The site's only arginine sits on a strand of the target, UPF0180 protein YkuS from Bacillota, near loops and short helical stretches. The binder is an antibody Fv.

Target: MAKRIAVEDDLKHVQEYLRHNGYEVVPLNASTQLDTCDCCVISGVDKDVMGMQNIDTGAPVISAKGQTVEEVYRAVQERAGT

Starting design: VH: QVQLVQSGAEVKKPGSSVKVSCKASGGSFSKVSISWVRQAPGQGLEWMGWILPLLGKTNYAQKFQGRVIITADESSNTAYMELNSLKSEDTAVYYCAKLAEFSSSRDEPEDDSDIDIWGQGTMVTVSS VL: DIVLTQTPLSLPVSLGDQASISCRSSQSLLDGNGDNLLHWYLQKPGQSPKLLIYKASNRLSGVPDRFSGSGSGTDFTLKISRVEAEDLGVYFCSQDGFGNTVTFGAGTKLELK

Co-folded model of the target and the binder:
Amino acid sequence: MAKRIAVEDDLKHVQEYLRHNGYEVVPLNASTQLDTCDCCVISGVDKDVMGMQNIDTGAPVISAKGQTVEEVYRAVQERAGT
Amino acid sequence: QVQLVQSGAEVKKPGSSVKVSCKASGGSFSKVSISWVRQAPGQGLEWMGWILPLLGKTNYAQKFQGRVIITADESSNTAYMELNSLKSEDTAVYYCAKLAEFSSSRDEPEDDSDIDIWGQGTMVTVSS
Amino acid sequence: DIVLTQTPLSLPVSLGDQASISCRSSQSLLDGNGDNLLHWYLQKPGQSPKLLIYKASNRLSGVPDRFSGSGSGTDFTLKISRVEAEDLGVYFCSQDGFGNTVTFGAGTKLELK
């Protein structure tokens, strides 16, 4: 049962790394439905709107800004599990 | 079950702006992407852009870059499409839509997230 | 940009005829998981578009089995085995999985001779 991670489309290296580590990755696009996702990774905004990331959404929102792909992967593991 | 209800028809002068609303009811609004699609009389469908309200993330069709602004208000479960500098060729029905998600983890639709939901459409007429 | 080219643009039929509509994409719509992200809609007069077929060949629940979709990569076909009056309208193919954009074909009007 792979955890399902929504990732901004332009974060290709994050998408590939997460896929290689057993996650199901879906892009953020015109058909996105976050309720079907265990976690969401975005490219850079860490302001107050994005700071609401765990509350009321049911899925954590993780910023990749200033992080390596390994750091993002670890954050996904901590927030979404396996 | 999600429903999308749009604001009423509008008649506009060239050079003005229009802002069409799309109110969601019966389901999650902020967590799904909402698209705007228009259809000129007797013509095909033309995608204008989408917004993911929770993140404020948008993407616009190149044809509309600089003229369209798509926004959302989570408190009212309403998305908006504003089209500026109107011309007669902007006369069309404007739809908002939640497009179904077709990820590889789903073999067939089983719930509301798996079906398209379209608003009833808003006729915008641009004439002098 | 992805371009979807539909043929024919107008398809006059008699009730009971078989109808066949083609959609060709300027690039492959096969995703990394082996799914073809090409969808078919029907728009009846005065109505919004309604989804019929998703991922090239899967009928949405409630869509009659006289509708079938096929194809892969760049070439896709929608067939109606026995056209009924409620099938008349404009058929669109679409994609929404590539380039953060949505693309529609120009439409095929299925109409009585």

All structures and outcomes here are computed, and real binding may differ. Numbering is sequential along each chain. Antibody residues are marked heavy or light; unmarked residues are the target's. Each trial is compared with the parent, the best design so far.

Q: Heavy p.Ser28Gln, p.Ser35Gln and p.Leu99Trp replace residues that graze Asp35, Ala30 and the Ala30 loop, respectively. What's the verdict?

A: Unfavorable: much weaker predicted binding. No reliable pose emerges; the larger side chains may crowd the loop.

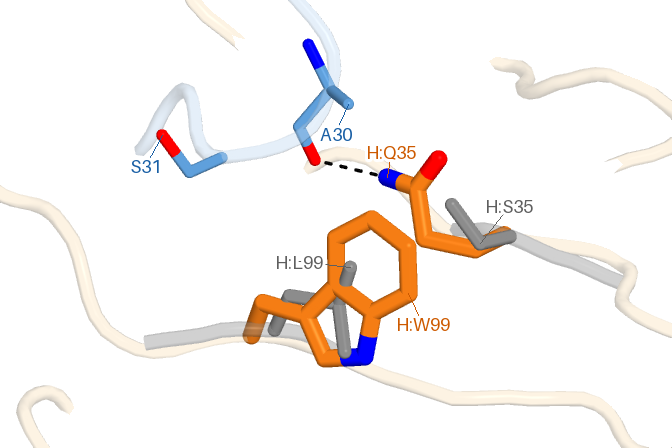
Heavy p.Leu99Trp and p.Ser35Gln near Ala30 and Ser31, with old side chains gray, new ones orange and the target blue. Only one of the repeated predictions is pictured each time, with dashes for its possible hydrogen bonds; the description keeps to bonds found in a majority of the models.

Q: Heavy Lys31 in CDR-H1 salt-bridges Asp35 and bonds to the Leu34 and Thr57 backbones; heavy Leu52 in CDR-H2 contacts Thr32 and Leu34. Do heavy p.Lys31Met and p.Leu52Ile damage predicted binding?

A: They don't; predicted binding improves, and this becomes the parent. The methionine keeps the Leu34 backbone bond and lies against Leu34, Asp35, Gly58 and Ala59. The isoleucine meets Leu28 and Thr32, and heavy Arg106 gains a salt bridge to Asp38. Nonpolar packing may outweigh the lost charge pair.

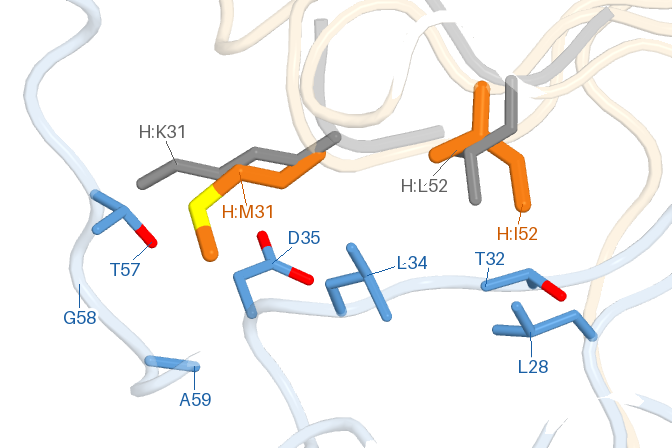
Heavy p.Lys31Met and p.Leu52Ile among Leu28, Leu34, Asp35 and Ala59.

Q: Heavy Val32 contacts Gln33, heavy Pro53 is free of the target, heavy Ala100 brushes Ser31 and Gln33, and light Asn100 meets Asn29. Would one anticipate weaker predicted binding from heavy p.Val32Ser, p.Pro53Thr and p.Ala100Ser with light p.Asn100Arg?

A: Yes, far weaker binding is predicted. Without a dependable pose, the cause stays unclear.

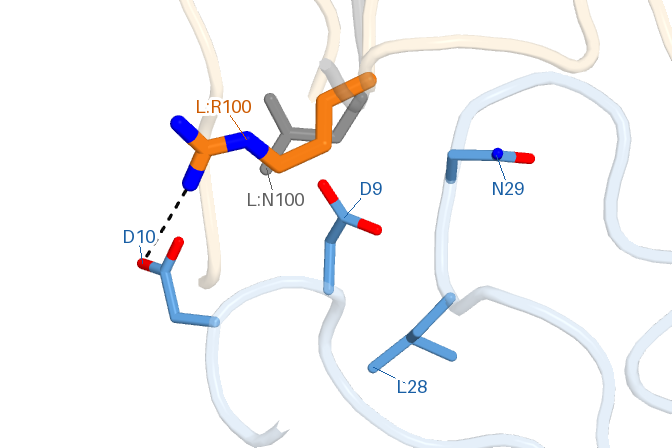
Light p.Asn100Arg near Asp9 and Asn29.

Q: Heavy p.Ile52Leu alters the contact with Leu28 and Thr32, and heavy p.Lys57Tyr replaces a salt bridge to Glu8. What's the verdict?

A: Unfavorable: weaker predicted binding. The leucine trades Leu28 for Leu34. The tyrosine hydrogen-bonds to Glu8 and reaches Leu28 and Ile42, which apparently cannot offset losing the salt bridges to Glu8 and Asp38.

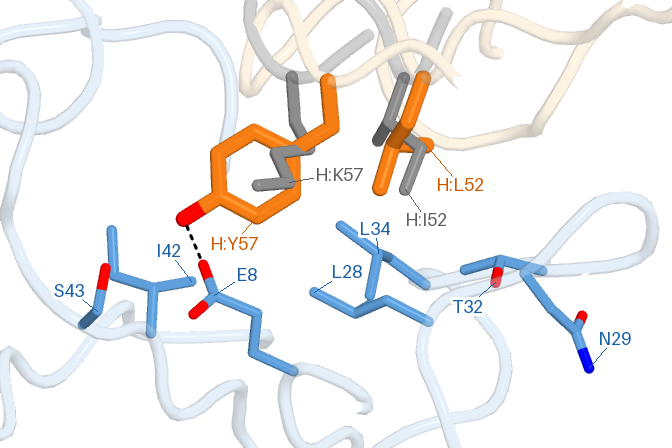
Heavy p.Lys57Tyr and p.Ile52Leu near Glu8, Leu28 and Ile42.

Q: Heavy Glu101 in CDR-H3 salt-bridges Arg4, while heavy Ala100, light Asn33 and light Gly99 make little or no contact. Do heavy p.Ala100Gly and p.Glu101His with light p.Asn33Asp and p.Gly99Ser hurt?

A: They don't; predicted binding is stable, and the parent stays. The histidine only skims Ser31, and the aspartate nears the like-charged Glu24. Heavy Arg106 leaves Asp38 for Met1 and Ala2, perhaps compensating.

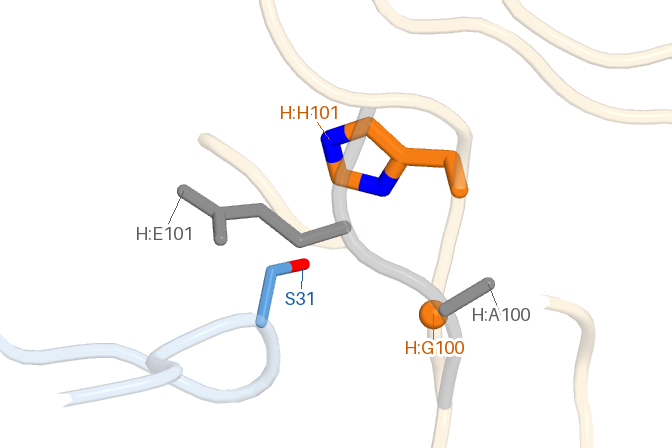
Heavy p.Glu101His and p.Ala100Gly near Ser31, with the old binder overlaid on the new pose.

Q: Heavy Met31 and Ser33 bond to the backbone along the Asn29–Leu34 stretch, and heavy Val32 contacts Gln33. Is the variant with heavy p.Met31Lys, p.Val32Asn and p.Ser33Gln expected to bind less well?

A: Yes, much weaker binding is expected, with no trustworthy pose. Glutamine may be too long for such close backbone pairing.

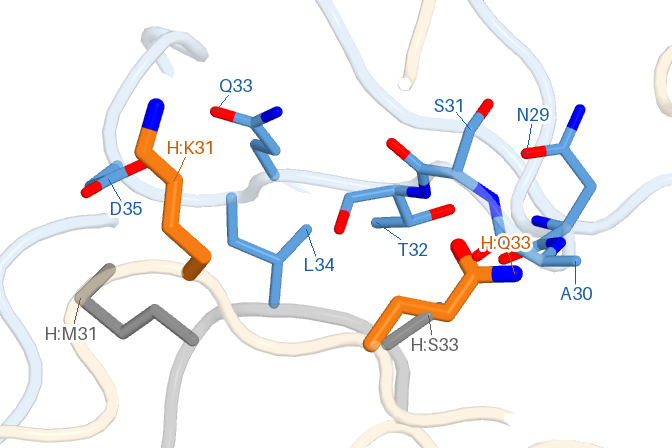
Heavy p.Met31Lys and p.Ser33Gln along Asn29 to Asp35, overlaid on the parent's pose.

Q: Heavy Leu54 contacts Ile55 and Thr57, heavy Glu101 pairs with Arg4, heavy Ser104 grazes it, and heavy Asp114 has no partner. What's the verdict on heavy p.Leu54Ile, p.Glu101Met, p.Ser104Asp and p.Asp114Glu?

A: Indifferent: no real predicted change, so the parent stays. The isoleucine meets Met52, and the methionine covers Arg4, Val26 and Gln33. The aspartate takes over the Arg4 bridge, though nearby Glu24 may offset that.

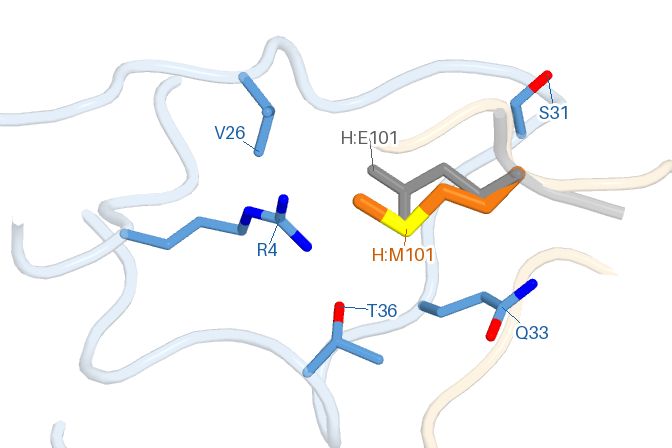
Heavy p.Glu101Met beside Arg4, Val26 and Gln33.

Q: Heavy Phe29 has no lasting contact, heavy Leu99 skims the Ala30 loop, heavy Glu101 pairs with Arg4, and heavy Ser105 brushes Met1 and Glu24. Do heavy p.Phe29Ile, p.Leu99Phe, p.Glu101Tyr and p.Ser105Asp damage predicted binding?

A: They don't; predicted binding improves, giving a new parent. The phenylalanine rests on Ala30, and the tyrosine hydrogen-bonds to Arg4 while lying against Gln33 and Thr36. The rings plausibly fill space well enough to outweigh the new aspartate's proximity to Glu24.

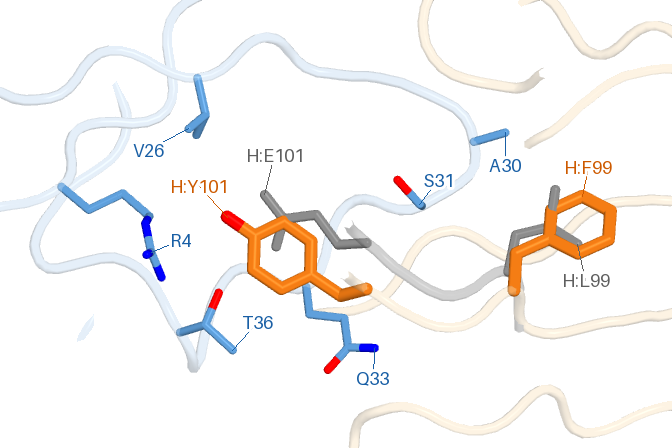
Heavy p.Glu101Tyr and p.Leu99Phe near Arg4, Ala30, Gln33 and Thr36.

Q: Neither heavy Glu108 nor light Phe98 holds the target. Would one anticipate weaker predicted binding from heavy p.Glu108Asp with light p.Phe98Leu?

A: No, comparable binding is predicted, and the parent stays. Both replacements also remain clear of the target.

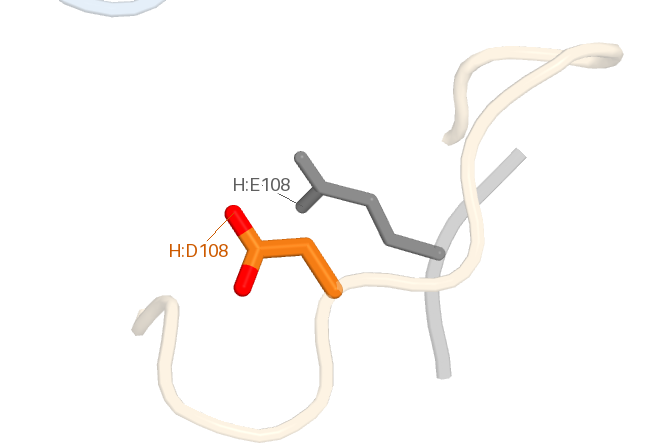
Heavy p.Glu108Asp, with no target residue nearby.

Q: Heavy Ser35 grazes Ala30, heavy Leu55 contacts Leu28, Leu34, Ile42 and Val61, heavy Tyr101 bonds to Arg4, and light Gly97 brushes Asn29. What's the verdict on heavy p.Ser35Asn, p.Leu55Tyr and p.Tyr101Ile with light p.Gly97Lys?

A: Unfavorable: weaker predicted binding. The asparagine bonds to Ala30's backbone, but the isoleucine loses Arg4. The tyrosine gives up Leu34 and Val61 for Met52, suggesting a poorer fit in this hydrophobic patch.

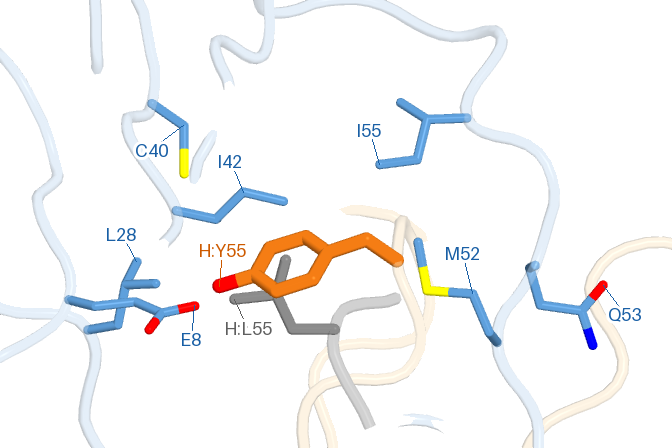
Heavy p.Leu55Tyr near Leu28, Ile42 and Met52.

Q: Heavy p.Asp114Glu with light p.Leu37Asp and p.Phe98Leu changes positions that lack steady target contact. Does predicted binding suffer?

A: It doesn't; predicted binding improves, and this becomes the parent. The new residues also stay off the target. Heavy Asp107 now salt-bridges Arg4, light Asp96 bonds to Asn29, and heavy Tyr101 shifts toward Ser31, so the effect is probably indirect.

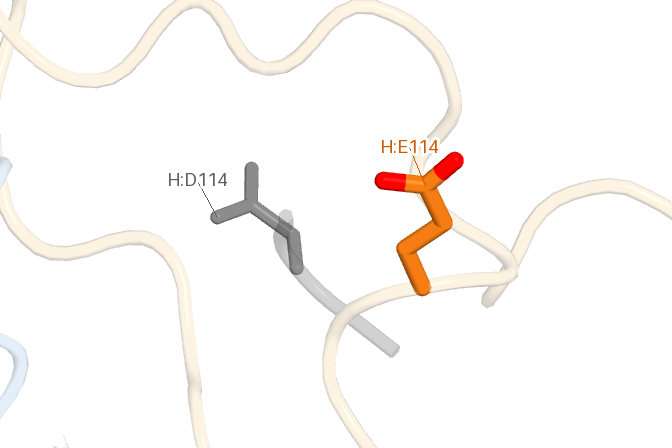
Heavy p.Asp114Glu, away from the target, with the old binder overlaid on the new pose.

Q: Heavy Leu55 contacts Leu28, Leu34 and Val61; light Asp96 in CDR-L3 hydrogen-bonds to Asn29 and Ser31. Is the variant with heavy p.Leu55Val and light p.Asp96Asn expected to bind less well?

A: Yes, weaker binding is expected. The shorter valine reaches only Ile42 and Val61, and the asparagine loses both bonds. Either loss could be responsible.

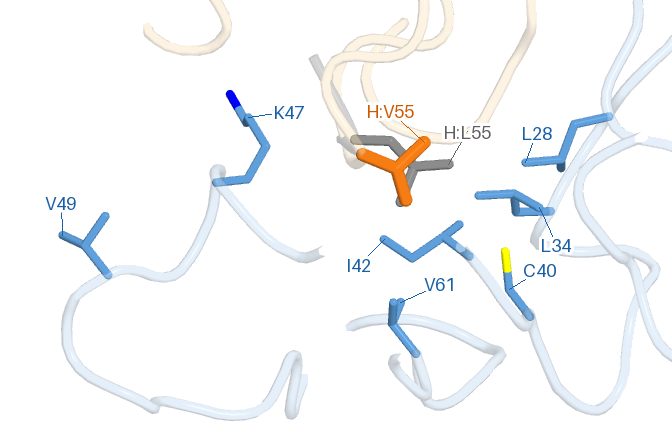
Heavy p.Leu55Val among Leu28, Leu34, Ile42 and Val61.

Q: Heavy Met31 and Ser33 pair with the target backbone, heavy Ser35 skims Ala30, and heavy Ser103 skims Arg4 and Glu24. What's the verdict on heavy p.Met31Leu, p.Ser33Arg, p.Ser35Ala and p.Ser103Thr?

A: Unfavorable: far weaker predicted binding, without a credible pose. A long side chain at heavy position 33 is again a suspect.

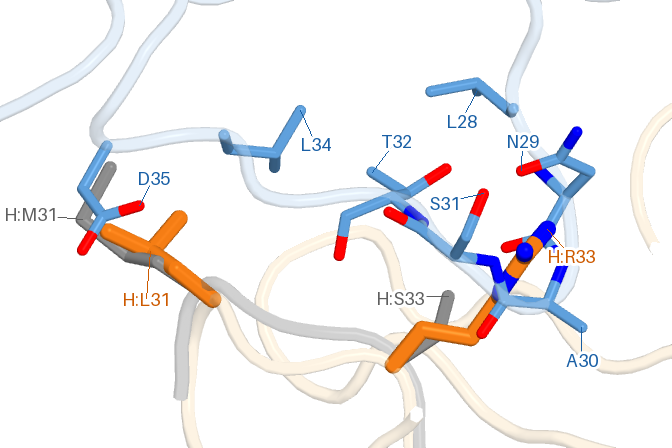
Heavy p.Met31Leu and p.Ser33Arg along Leu28 to Asp35, overlaid on the parent's pose.

Q: Heavy Val32 contacts Gln33, heavy Phe99 covers Ala30 and Ser31, and heavy Asp107 pairs with Arg4. Do heavy p.Val32Asn, p.Phe99Ser and p.Asp107Trp hurt?

A: They do; predicted binding suffers. The asparagine adds a bond to Asp35, but the serine hardly reaches the loop and the Arg4 and Asp38 bridges vanish, likely the greater cost.

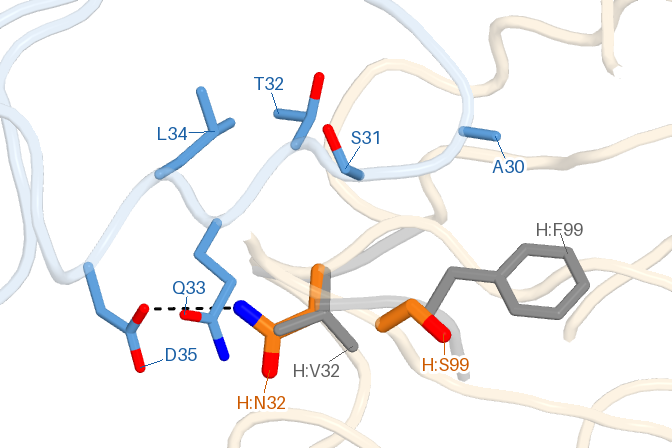
Heavy p.Val32Asn and p.Phe99Ser near Ala30, Gln33 and Asp35.

Q: Heavy Ser33 and light Asp96 bond to the Asn29 loop; heavy Ser103 and light Asn33 brush Glu24 and its surroundings. Would one anticipate weaker predicted binding from heavy p.Ser33Thr and p.Ser103Arg with light p.Asn33Asp and p.Asp96Glu?

A: Yes, weaker binding is predicted. The threonine preserves its contacts, but the glutamate loses the loop bonds and the arginine probably repels Arg4.

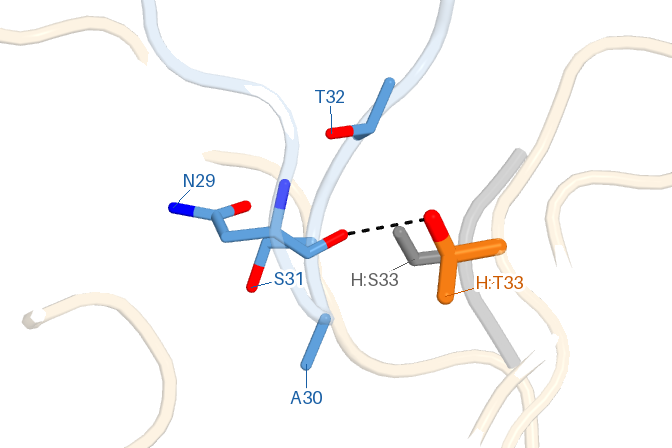
Heavy p.Ser33Thr beside Asn29, Ala30 and Thr32.

Q: Heavy Trp50 covers Leu28, Asn29 and Ala30, heavy Leu54 meets Met52, heavy Lys98 grazes Gln33, and light Gly97 has no partner. What's the verdict on heavy p.Trp50Tyr, p.Leu54Val and p.Lys98Leu with light p.Gly97Tyr?

A: Unfavorable: much weaker predicted binding. The smaller ring loses Leu28, and the valine scarcely reaches Met52, suggesting that both positions need bulk.

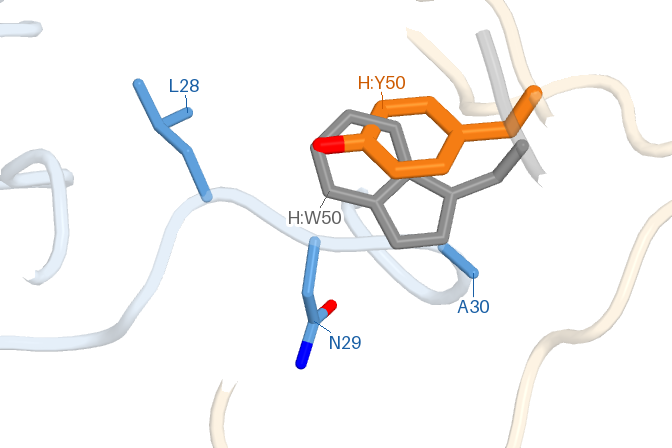
Heavy p.Trp50Tyr beside Leu28, Asn29 and Ala30.

Q: Heavy Val32 and Phe99 contact the Ala30–Gln33 loop, heavy Arg106 meets Met1, Arg4 and Asp38, and light Asn33 skims the Glu24 strand. Do heavy p.Val32Ala, p.Phe99Tyr and p.Arg106Lys with light p.Asn33Asp damage predicted binding?

A: They do; predicted binding suffers. The tyrosine keeps Ala30, but the alanine recedes, the lysine disengages, and heavy Asp107 loses Arg4. Positive charge alone seems insufficient at heavy position 106.

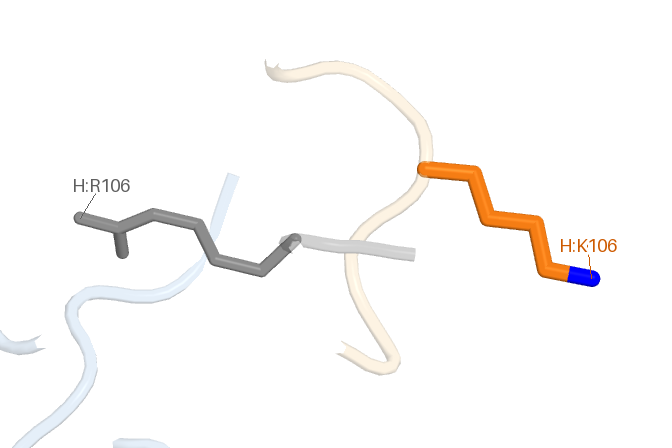
Heavy p.Arg106Lys, with no target residue nearby and the old binder overlaid on the new pose.

Q: Heavy Ser33 bonds to Asn29 and Thr32, and heavy Ala100 brushes Gln33. Is the variant with heavy p.Ser33Thr and p.Ala100Asp expected to bind less well?

A: Yes, far weaker binding is expected. The threonine keeps its bonds and the aspartate bonds to Gln33, but heavy Arg106 and Asp107 lose Arg4. The contacts do not fully explain so large a drop.

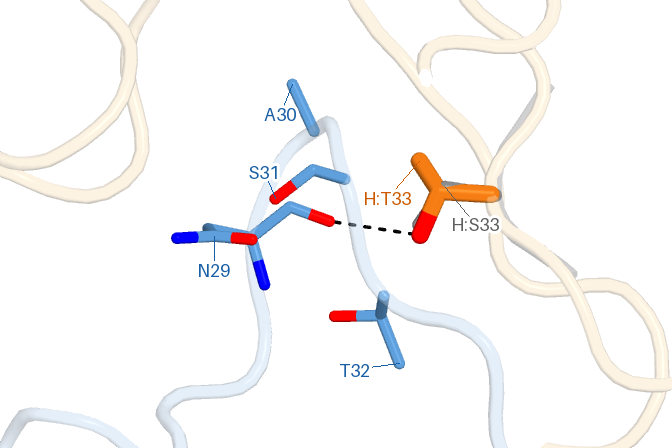
Heavy p.Ser33Thr against Asn29, Ala30 and Thr32.

The best design is the parent formed by heavy p.Asp114Glu with light p.Leu37Asp and p.Phe98Leu. It also carries heavy p.Phe29Ile, p.Lys31Met, p.Leu52Ile, p.Leu99Phe, p.Glu101Tyr and p.Ser105Asp. Its interface is confidently modelled, and its predicted binding far exceeds the starting design's.

Final design: VH: QVQLVQSGAEVKKPGSSVKVSCKASGGSISMVSISWVRQAPGQGLEWMGWIIPLLGKTNYAQKFQGRVIITADESSNTAYMELNSLKSEDTAVYYCAKFAYFSSDRDEPEDDSEIDIWGQGTMVTVSS VL: DIVLTQTPLSLPVSLGDQASISCRSSQSLLDGNGDNDLHWYLQKPGQSPKLLIYKASNRLSGVPDRFSGSGSGTDFTLKISRVEAEDLGVYFCSQDGLGNTVTFGAGTKLELK

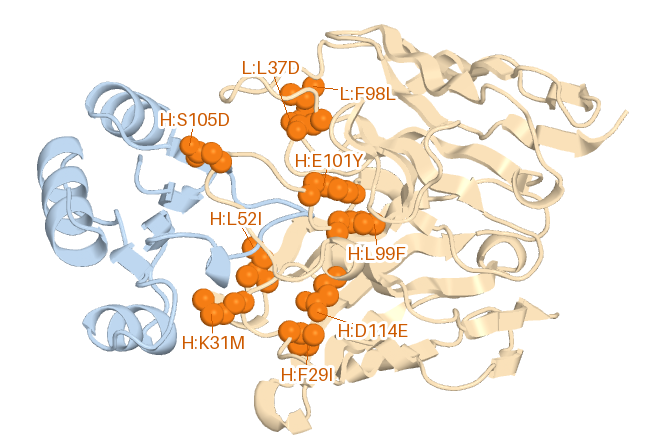
The final complex, with the target pale blue, the binder pale orange and substituted side chains as orange spheres.

Substitutions came in groups, so individual preferences are inferences. The predictions favor backbone pairing with the Asn29–Leu34 stretch through heavy Met31 and a small heavy Ser33, flanked by aromatic heavy Trp50 and Phe99. They favor aliphatic side chains at heavy positions 52, 54 and 55 for Leu28, Leu34, Met52 and Val61. Around this core, heavy Lys57 pairs with Glu8, heavy Arg106 with Asp38 and heavy Asp107 with Arg4, while light Asp96 holds Asn29 and Ser31. Heavy position 101 is more tolerant. The predictions discourage long side chains at heavy position 33, smaller hydrophobic residues in CDR-H2, positive charge at heavy position 103 beside Arg4, and trading these salt bridges for new hydrogen bonds.